Engineer: The target is an NAD(P)-binding domain-containing protein from Bacteroidota, with this sequence: MNITIFGGTGPAGLLVIEKALADGHRVVTYVRPSTSISIENSKLVIIRGELSDAGRIEEAVIGADAVISLIGPKKKSKQLDISIGYMNIIAAMKKTGTKRLITAVSSSYSDPNDSFQFMVSFGVVMLKVLAPGILKDIVTFGDLIRNSGLDWTMARVPMLKTKPAQGNIHIGYAGDGKFSFFELSRADLANFLLAQLDTNDYLYKAPAISK

The starting nanobody is: QVQLQESGGGLVAAGGSLRLSCAASGNLDSSHIVGWYRQAPGKERELVASIFYDGGANYADSVKGRFTISRDNAKNTVYLAMASLKPEDTAVYYCAAFDVLDLLLGSIGSYPEEYWGQGTQVTVSS

In silico complex, binder last:
């Protein structure tokens, strides 16, 4: 398949790029102009630009069968920075006719199927106190994805760990008695995101996934 | 960018005391947790104590009541006061700093900020 990847230079994103290339896909990755990426592969195309550059984002999405995005706010992100990126990605996908959008988002983004889980609620309160602009960005772009009209899936993640893939991840919702706020390996996240290319099981769903 | 430097390690008799210091050369802010970890020969690195910016502290069960972590935000320094030392406390002690926001955000799109010192040896003789 032809896959466009956003947020590919982060730790989970690099694993997604590497596995997609190993599976024989052609990959376009969109990276910030100053970011280094050391992956060398004849099936990898690198396009450099900012999340605010709608034209460069459209160039990256043209001809894609699916878009995988791991963009997310950082401690020092500008207000609504990621939401602007998702607005431009969604607009590009609609214009070019690419419908499949696979994303990873913080478990601080709520879903109607969630039930109460203390550690998830505590995390949301801590974000509200420490970084309210980041929480607003997360809610804004989560809602943009949900209301996009695209064939979307949002993997909602707990704290991520750099570990080998462990398999047998839990896929569910907050408060289901099995979702763990404390751990998911980045390799297991990458495997889950790429698996969504071949299944409709989580179309229009935002499952919480964990160890 | 934060750099951490431990000091205060050494050789001490069982039942003795030591005070470790962790000096940070960058700005630690209210979103940073600082912790002391230790690694004995042939064992995995383990958390000993951690402290939030506001002074809230947590301790491993094996050191509760004997060790005290404290923080001087004006000097950008964290301390570990170790009392009633036992031979099993012998290890290399590491200072580490972590960003709570990175942990809460899952660090999806970036490498998490974690900073480690070089370590200081504590040896408790019987």
């Amino acid at each position: 398949m032809n896959i466009t990847i956003f947020g590919g230079t982060g730790p989970a994103g690099l694993l997604v790029i590497e596995k997609a290339l190993a599976d024989g896909h052609r990959v376009v990755t969109y990276v910030r102009p100053s970011t280094s990426i050391s992956i060398e592969n004849s099936k990898l195309v690198i396009i450099r630009g900012e999340l605010s550059d709608a034209g460069r984002i459209e160039e990256a999405v043209i001809g894609a069968d699916a878009v995988i995005s791991l963009i997310g706010p950082k401690k020092k992100s500008k207000q609504l920075d990621i939401s602007i990126g998702y607005m431009n990605i969604i607009a590009a996908m609609k214009k070019t006719g690419t419908k499949r959008l696979i994303t990873a988002v913080s478990s601080s983004y709520s879903d109607p199927n969630d039930s109460f889980q203390f550690m998830v609620s505590f995390g949301v309160v801590m974000l509200k106190v420490l970084a309210p602009g980041i929480l607003k960005d997360i809610v804004t772009f989560g809602d943009l994805i949900r209301n996009s009209g695209l064939d979307w899936t949002m993997a909602r993640v707990p704290m991520l760990k750099t570990k080998p893939a462990q398999g047998n991840i839990h896929i569910g919702y907050a408060g289901d008695g099995k979702f763990s706020f404390f751990e998911l390996s980045r390799a297991d996240l990458a495997n889950f995101l790429l698996a969504q290319l071949d299944t409709n099981d989580y179309l229009y769903k935002a499952p919480a996934i964990s160890k | 960018q934060v750099q951490l430097q431990e000091s205060g390690g050494g050789l001490v008799a069982a039942g003795g005391s030591l005070r470790l210091s962790c000096a940070a050369s960058g700005n630690l802010d209210s979103s940073h947790i600082v912790g002391w970890y230790r690694q004995a020969p042939g064992k995995e690195r383990e958390l000993v104590a951690s402290i939030f910016y506001d002074g809230g502290a947590n301790y491993a069960d094996s050191v509760k009541g004997r060790f005290t972590i404290s923080r001087d935000n004006a000097k950008n320094t964290v301390y570990l006061a170790m009392a009633s030392l036992k031979p099993e406390d012998t290890a290399v002690y590491y200072c580490a700093a972590f960003d709570v926001l990175d942990l809460l955000l899952g660090s999806i799109g970036s490498y998490p900020e974690e900073y480690w010192g070089q370590g200081t040896q504590v040896t408790v003789s019987s």

Analyst: Every structure here is a model, and every binding outcome is a prediction drawn from such models.

Engineer: Numbering sequentially along each chain, what do the binder replacements Ser31→Gln in CDR1 and Asp99→Leu in CDR3 do?

Analyst: The mutant ranks higher than the start and becomes the reference. The starting design has no reliable placement on the target, so there are no old contacts to compare. Leu99 now rests against target Lys75, while Gln31 finds no lasting partner. Either replacement could be responsible.

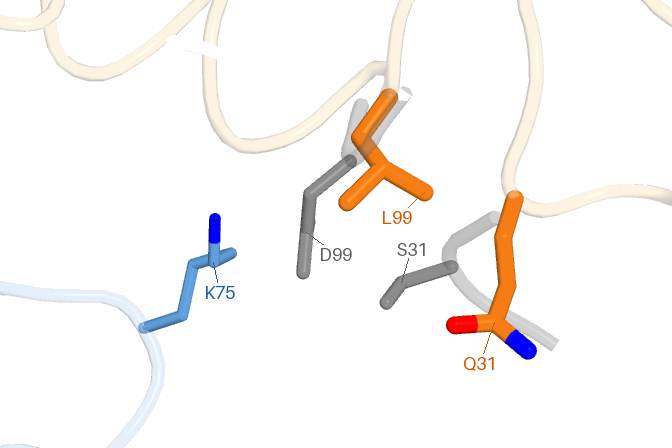
Ser31→Gln and Asp99→Leu near target Lys75, with old side chains gray, new ones orange and target residues blue. Only one of the repeated predictions is pictured each time, with dashes for its possible hydrogen bonds; the text goes by what most predictions agree on, which may be fewer bonds.

Engineer: What about Tyr111→Gln in CDR3?

Analyst: It ranks far higher and is carried forward. The tyrosine lay against target Pro11, whereas glutamine hydrogen-bonds to target Thr162. Other contacts shift too: binder Phe98 meets target Phe182, binder Leu105 meets target Leu127, and binder Ser107 bonds to the target's Leu160 backbone, although framework Glu44 loses its salt bridge to target Lys163. A slimmer polar side chain may let the whole loop settle better.

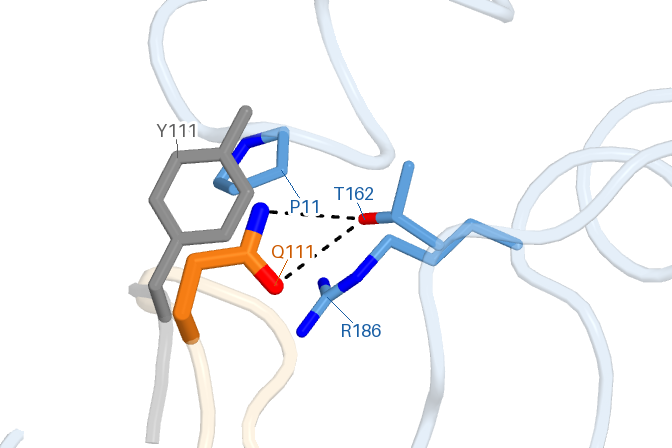
Tyr111→Gln with target Pro11, Thr162 and Arg186.

Engineer: And Phe52→Ile in CDR2 together with Phe98→Tyr in CDR3?

Analyst: That pair ranks far lower. Phe52 covered Met119, Phe122, Gly123 and Met126 on a target helix, and isoleucine reaches Phe118 but gives up Gly123 and Met126. Tyr98 keeps target Met159 and gains a hydrogen bond to Lys161, yet loses Phe182. Both changes sacrifice nonpolar contact, a plausible cause of the drop.

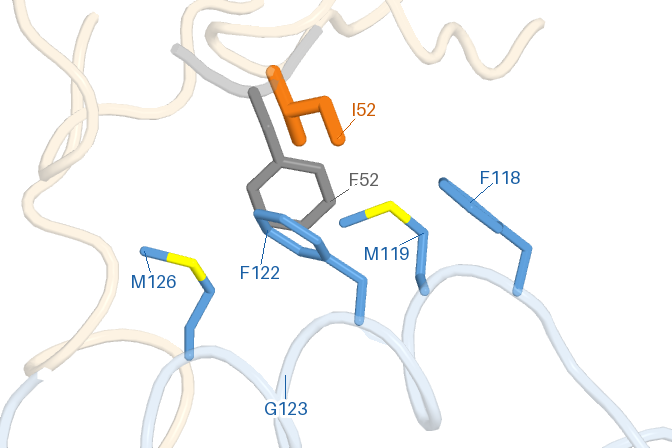
Phe52→Ile with target Phe118, Met119, Phe122, Gly123 and Met126.

Engineer: How does a mutant with Ser30→Asp, Phe98→Leu and Gly109→Pro fare?

Analyst: It falls far below the reference, with no dependable pose. Ser30 grazed target Met126 and Leu130, unpromising neighbors for a charge. Gly109 sat lightly by target Gly10 and Pro11, and proline would restrict the backbone there. Phe98 lay on target Met159 and Phe182. The effects cannot be separated.

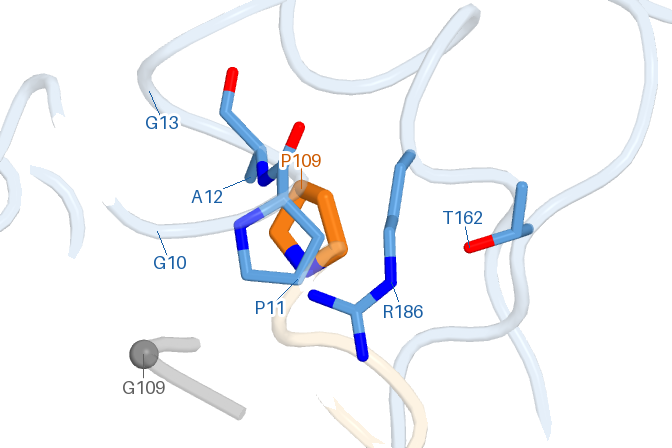
Gly109→Pro laid onto the earlier design's pose, with target Gly10, Pro11, Ala12, Gly13, Thr162 and Arg186.

Engineer: What happens with Asn58→Asp in CDR2 and Gln111→Glu?

Analyst: The ranking rises, and this becomes the reference. Glu111 keeps the hydrogen bond to target Thr162 and adds a salt bridge with Arg186. Asp58 touches target Met119 as asparagine did, and binder Leu104 picks up target Ser108 and Phe181. The new charge pair is an appealing explanation, though Asp58 may contribute.

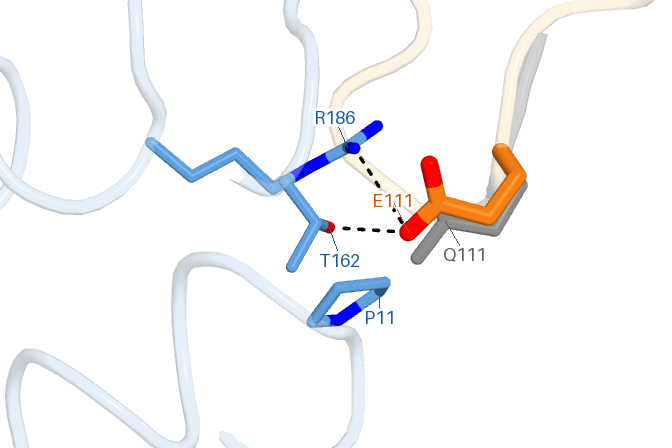
Gln111→Glu with target Pro11, Thr162 and Arg186.

Engineer: Suppose we make Ala57→Val in CDR2, with Leu103→Ile and Leu104→Tyr in CDR3.

Analyst: The result ranks lower. Val57, like alanine, only skims the target. Ile103 holds target Phe181 and Phe182 but lets go of Met159. Tyr104 bonds to the target's Met119 backbone and reaches Leu127, while losing the leucine's packing against Ser108 and Val124. Binder Ser50, Phe52 and Asp102 also shed contacts, so the altered shapes may disturb their neighbors.

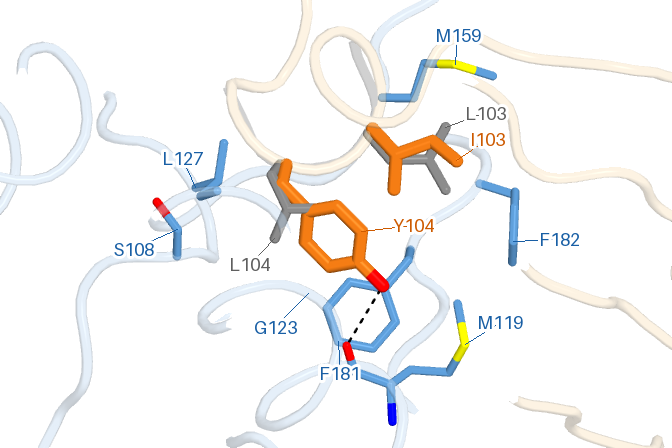
Leu103→Ile and Leu104→Tyr with target Ser108, Met119, Gly123, Leu127, Met159, Phe181 and Phe182.

Engineer: Where does Glu111→Gln with Pro112→Gly land?

Analyst: Lower than the reference. Gln111 hydrogen-bonds to target Thr162 and Arg186, but a neutral amide cannot form the salt bridge. Pro112 sat against target Met159, which glycine hardly reaches, and binder Leu104 loses its backbone bond to target Ser108. The missing charge, a looser loop or both could explain it.

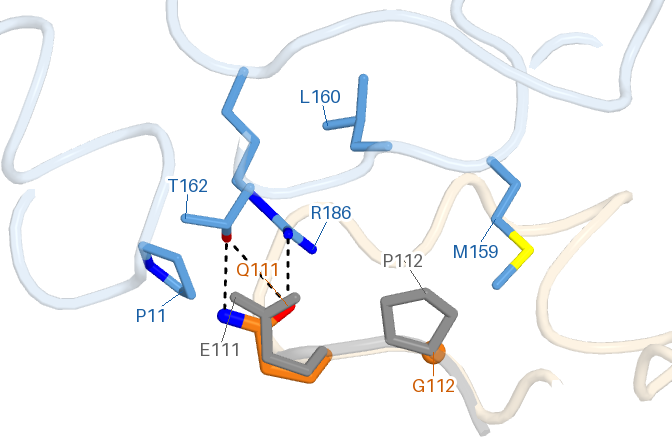
Glu111→Gln and Pro112→Gly with target Pro11, Met159, Leu160, Thr162 and Arg186.

Engineer: What comes of Leu103→Val and Glu111→Tyr?

Analyst: This mutant ranks lower. Valine retains the leucine's target partners, Met159, Phe181 and Phe182. Tyrosine returns to target Pro11, abandoning both Thr162 and Arg186. Since removing that tyrosine helped earlier, it is the likelier cause, although the shorter valine may also cost something.

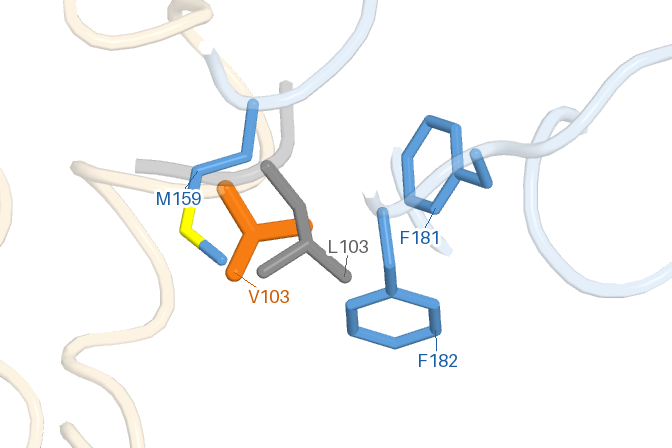
Leu103→Val with target Met159, Phe181 and Phe182.

Engineer: And Asp102→Gln with Glu113→Tyr, both in CDR3?

Analyst: The ranking drops sharply, and the binder has no convincing placement. Both acids formed salt bridges with target Lys75, and Asp102 also touched Met159. Neither replacement is charged, so I suspect that pairing with the lysine helps position CDR3.

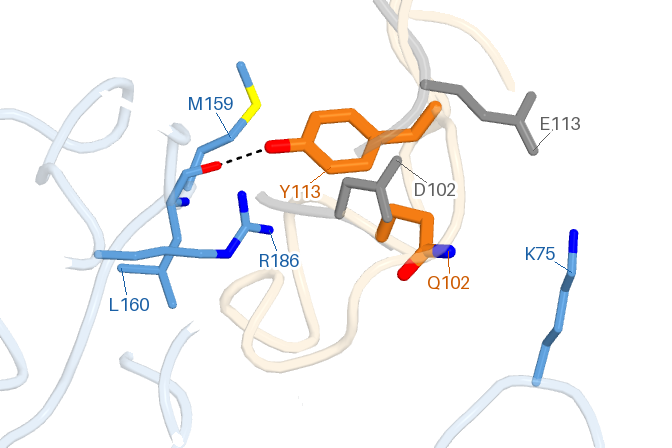
Asp102→Gln and Glu113→Tyr with target Lys75, Met159, Leu160 and Arg186.

Engineer: What is the effect of Gly109→Glu and Glu114→Leu in the same loop?

Analyst: Together they rank far lower. Glu109 leans on target Lys74, which glycine only brushed, but forms no salt bridge. Glu114 had one with target Lys161, and leucine makes no persistent contact. Binder Ile33 also loses target Phe182. The lost charge pair may matter, as may a side chain where glycine left room.

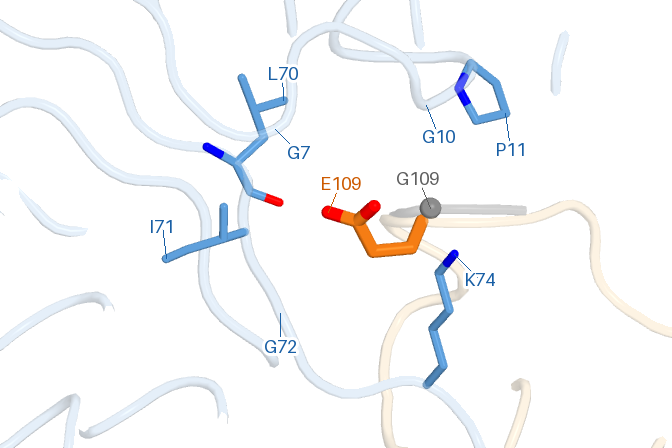
Gly109→Glu with target Gly7, Gly10, Pro11, Leu70, Ile71, Gly72 and Lys74.

Engineer: How about Ser110→Ile combined with Glu113→Tyr?

Analyst: It ranks far lower, with no trustworthy pose. Ser110 bonded to target Arg186 through its backbone, which a bulky, branched side chain might displace. The bridge from Glu113 to target Lys75 is again removed. Both mutants carrying Tyr113 lose their placement, which casts suspicion on it without isolating it.

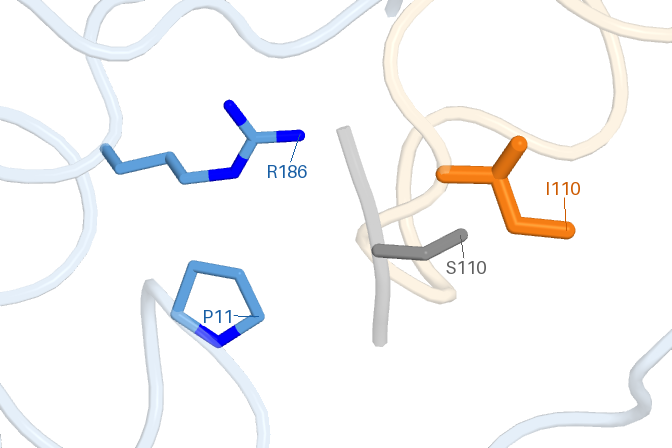
Ser110→Ile with target Pro11 and Arg186.

Engineer: What if Leu99→Asp restores the original residue?

Analyst: The ranking is essentially unchanged, so Leu99 stays. By now the leucine only grazes target Lys75, whereas aspartate packs against it and forms a salt bridge. However, binder Leu104 loses target Ser108, and binder Ile108 loses target Ala104. These changes may cancel, or another acid may add little beside a lysine that already has partners.

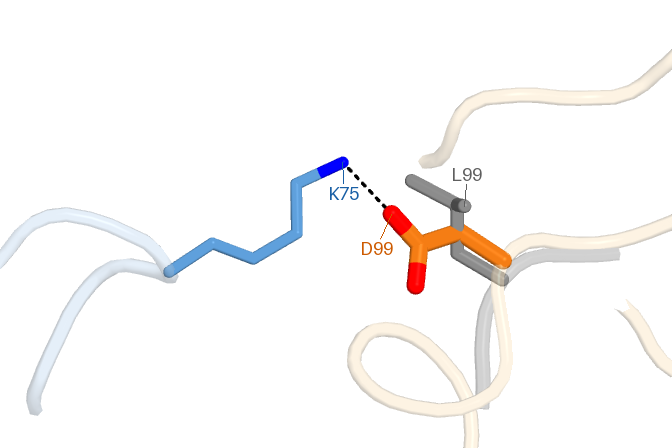
Leu99→Asp with target Lys75.

Engineer: What do Val100→Met, Leu103→Tyr and Leu105→Glu do to CDR3?

Analyst: They send the mutant far lower, and its position becomes uncertain. On the target, Val100 contacted Leu130, Leu103 lay among Met159, Phe181 and Phe182, and Leu105 touched Lys75, Leu127 and Ile134. Glutamate brings charge into a largely oily site, while methionine and tyrosine need more space. Any of these could upset the fit.

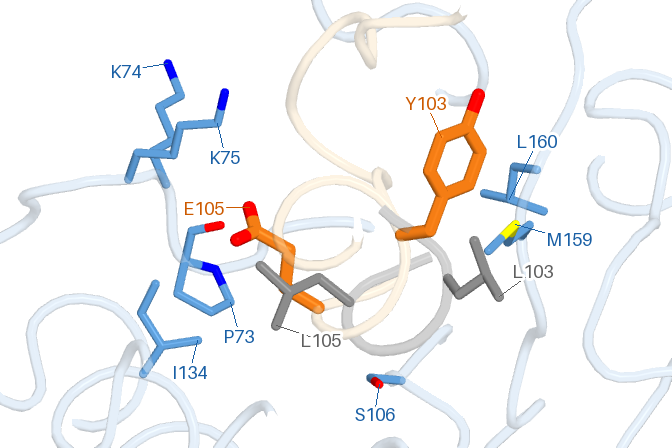
Leu103→Tyr and Leu105→Glu with target Pro73, Lys74, Lys75, Ser106, Ile134, Met159 and Leu160.

Engineer: How do Ser30→Ile, Asp54→Gly in CDR2 and Phe98→Leu compare?

Analyst: This combination ranks higher and takes over as the reference. Ile30 packs against target Met126, which serine scarcely reached. Gly54 makes no stable contact, but it removes a charge from beside target Phe122 and Met126. Leu98 preserves the contacts with target Met159 and Phe182. A better match to the nonpolar helix is plausible, though no single replacement can take credit. Leu98 is evidently tolerated here, so its earlier appearance probably suffered from Asp30 or Pro109.

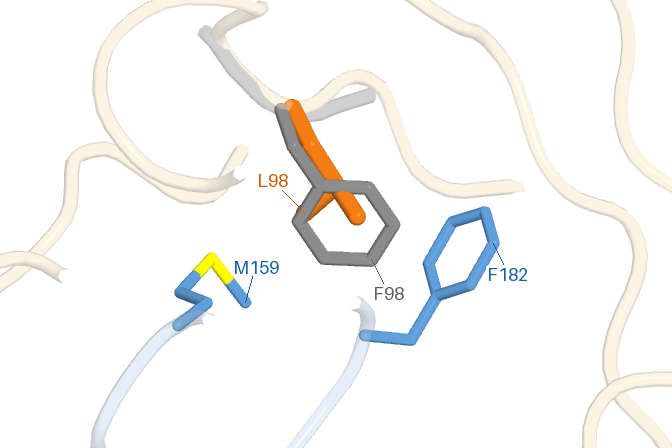
Phe98→Leu with target Met159 and Phe182.

Engineer: And Ser107→Arg with Ser110→Ala?

Analyst: These rank lower. Both positions keep their backbone bonds to target Arg186. But Arg107 loses the serine's hydrogen bond to the target's Leu160 backbone and puts positive charge beside Lys75. Binder Gly106 also loses its backbone bond with Leu160. Repulsion and the lost bonds point toward the arginine, although alanine is not tested alone.

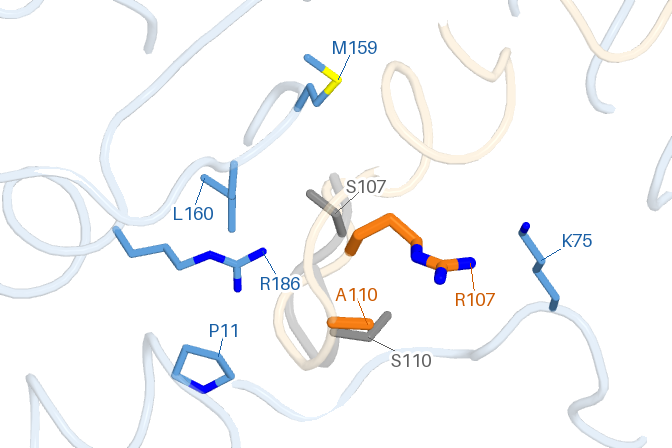
Ser107→Arg and Ser110→Ala with target Pro11, Lys75, Met159, Leu160 and Arg186.

Engineer: What does Val100→Gly do by itself?

Analyst: It ranks far lower. Valine packed against target Leu130, while glycine merely brushes Met126. Further along the loop, binder Leu104 loses target Ser108 and Val124, and binder Ile108 loses target Ala104. The valine therefore seems both to cover a nonpolar patch and to support the shape of CDR3.

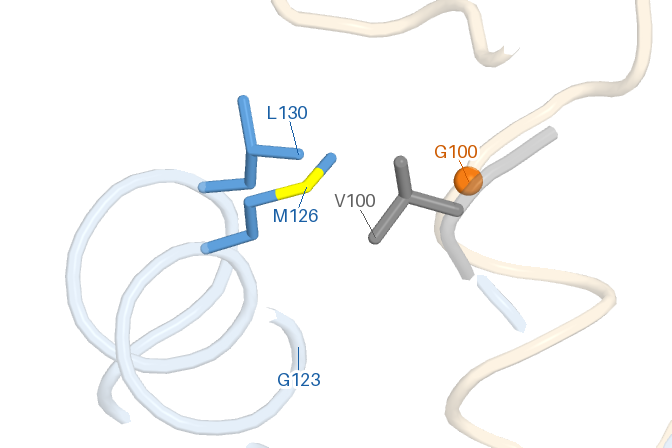
Val100→Gly with target Gly123, Met126 and Leu130.

Engineer: Which design comes out best overall?

Analyst: The one carrying Ser30→Ile, Ser31→Gln, Asp54→Gly, Asn58→Asp, Phe98→Leu, Asp99→Leu and Tyr111→Glu. It ranks far higher than the start, and its interface is modeled with confidence. Its sequence is: QVQLQESGGGLVAAGGSLRLSCAASGNLDIQHIVGWYRQAPGKERELVASIFYGGGADYADSVKGRFTISRDNAKNTVYLAMASLKPEDTAVYYCAALLVLDLLLGSIGSEPEEYWGQGTQVTVSS

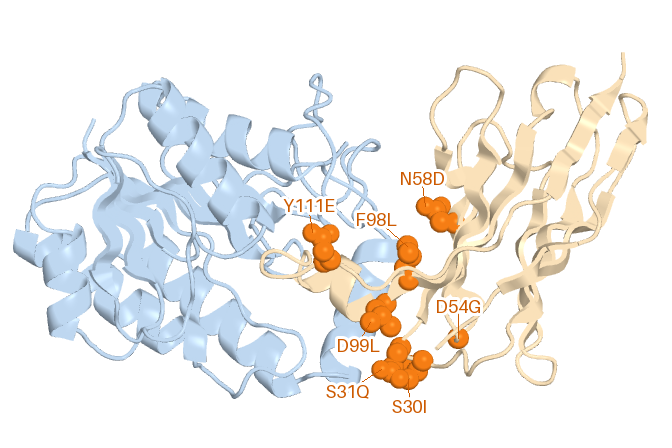
The whole final complex, with the target pale blue, the binder pale orange and side chains that differ from the start as orange spheres.

Engineer: So what does this target want from a binder?

Analyst: The predictions favor broad nonpolar packing, mostly from CDR3. Binder Ile30, Phe52, Val100, Leu104 and Leu105 cover the target's helical surface from Met119 to Ile134. Leu98 and Leu103 share target Met159 and Phe182, and Ile108 fits among target Leu70, Ala104, Val157 and Leu160. Medium aliphatic side chains suit these CDR3 sites, with an aromatic ring at position 52.

Around that core, the models favor acids facing the target's basic residues: Asp102 and Glu113 at Lys75, Glu111 at Arg186, and Glu114 at Lys161. The binder's small Gly106, Ser107 and Ser110 supply hydrogen bonds to target Leu160 and Arg186.

The clearest things to avoid are glycine at binder position 100 and tyrosine at 111. Evidence from combined replacements also argues against removing those acids, placing positive charge near target Lys75, putting charge on the nonpolar surface, enlarging Leu103 or Leu104, and replacing Gly109 or Pro112.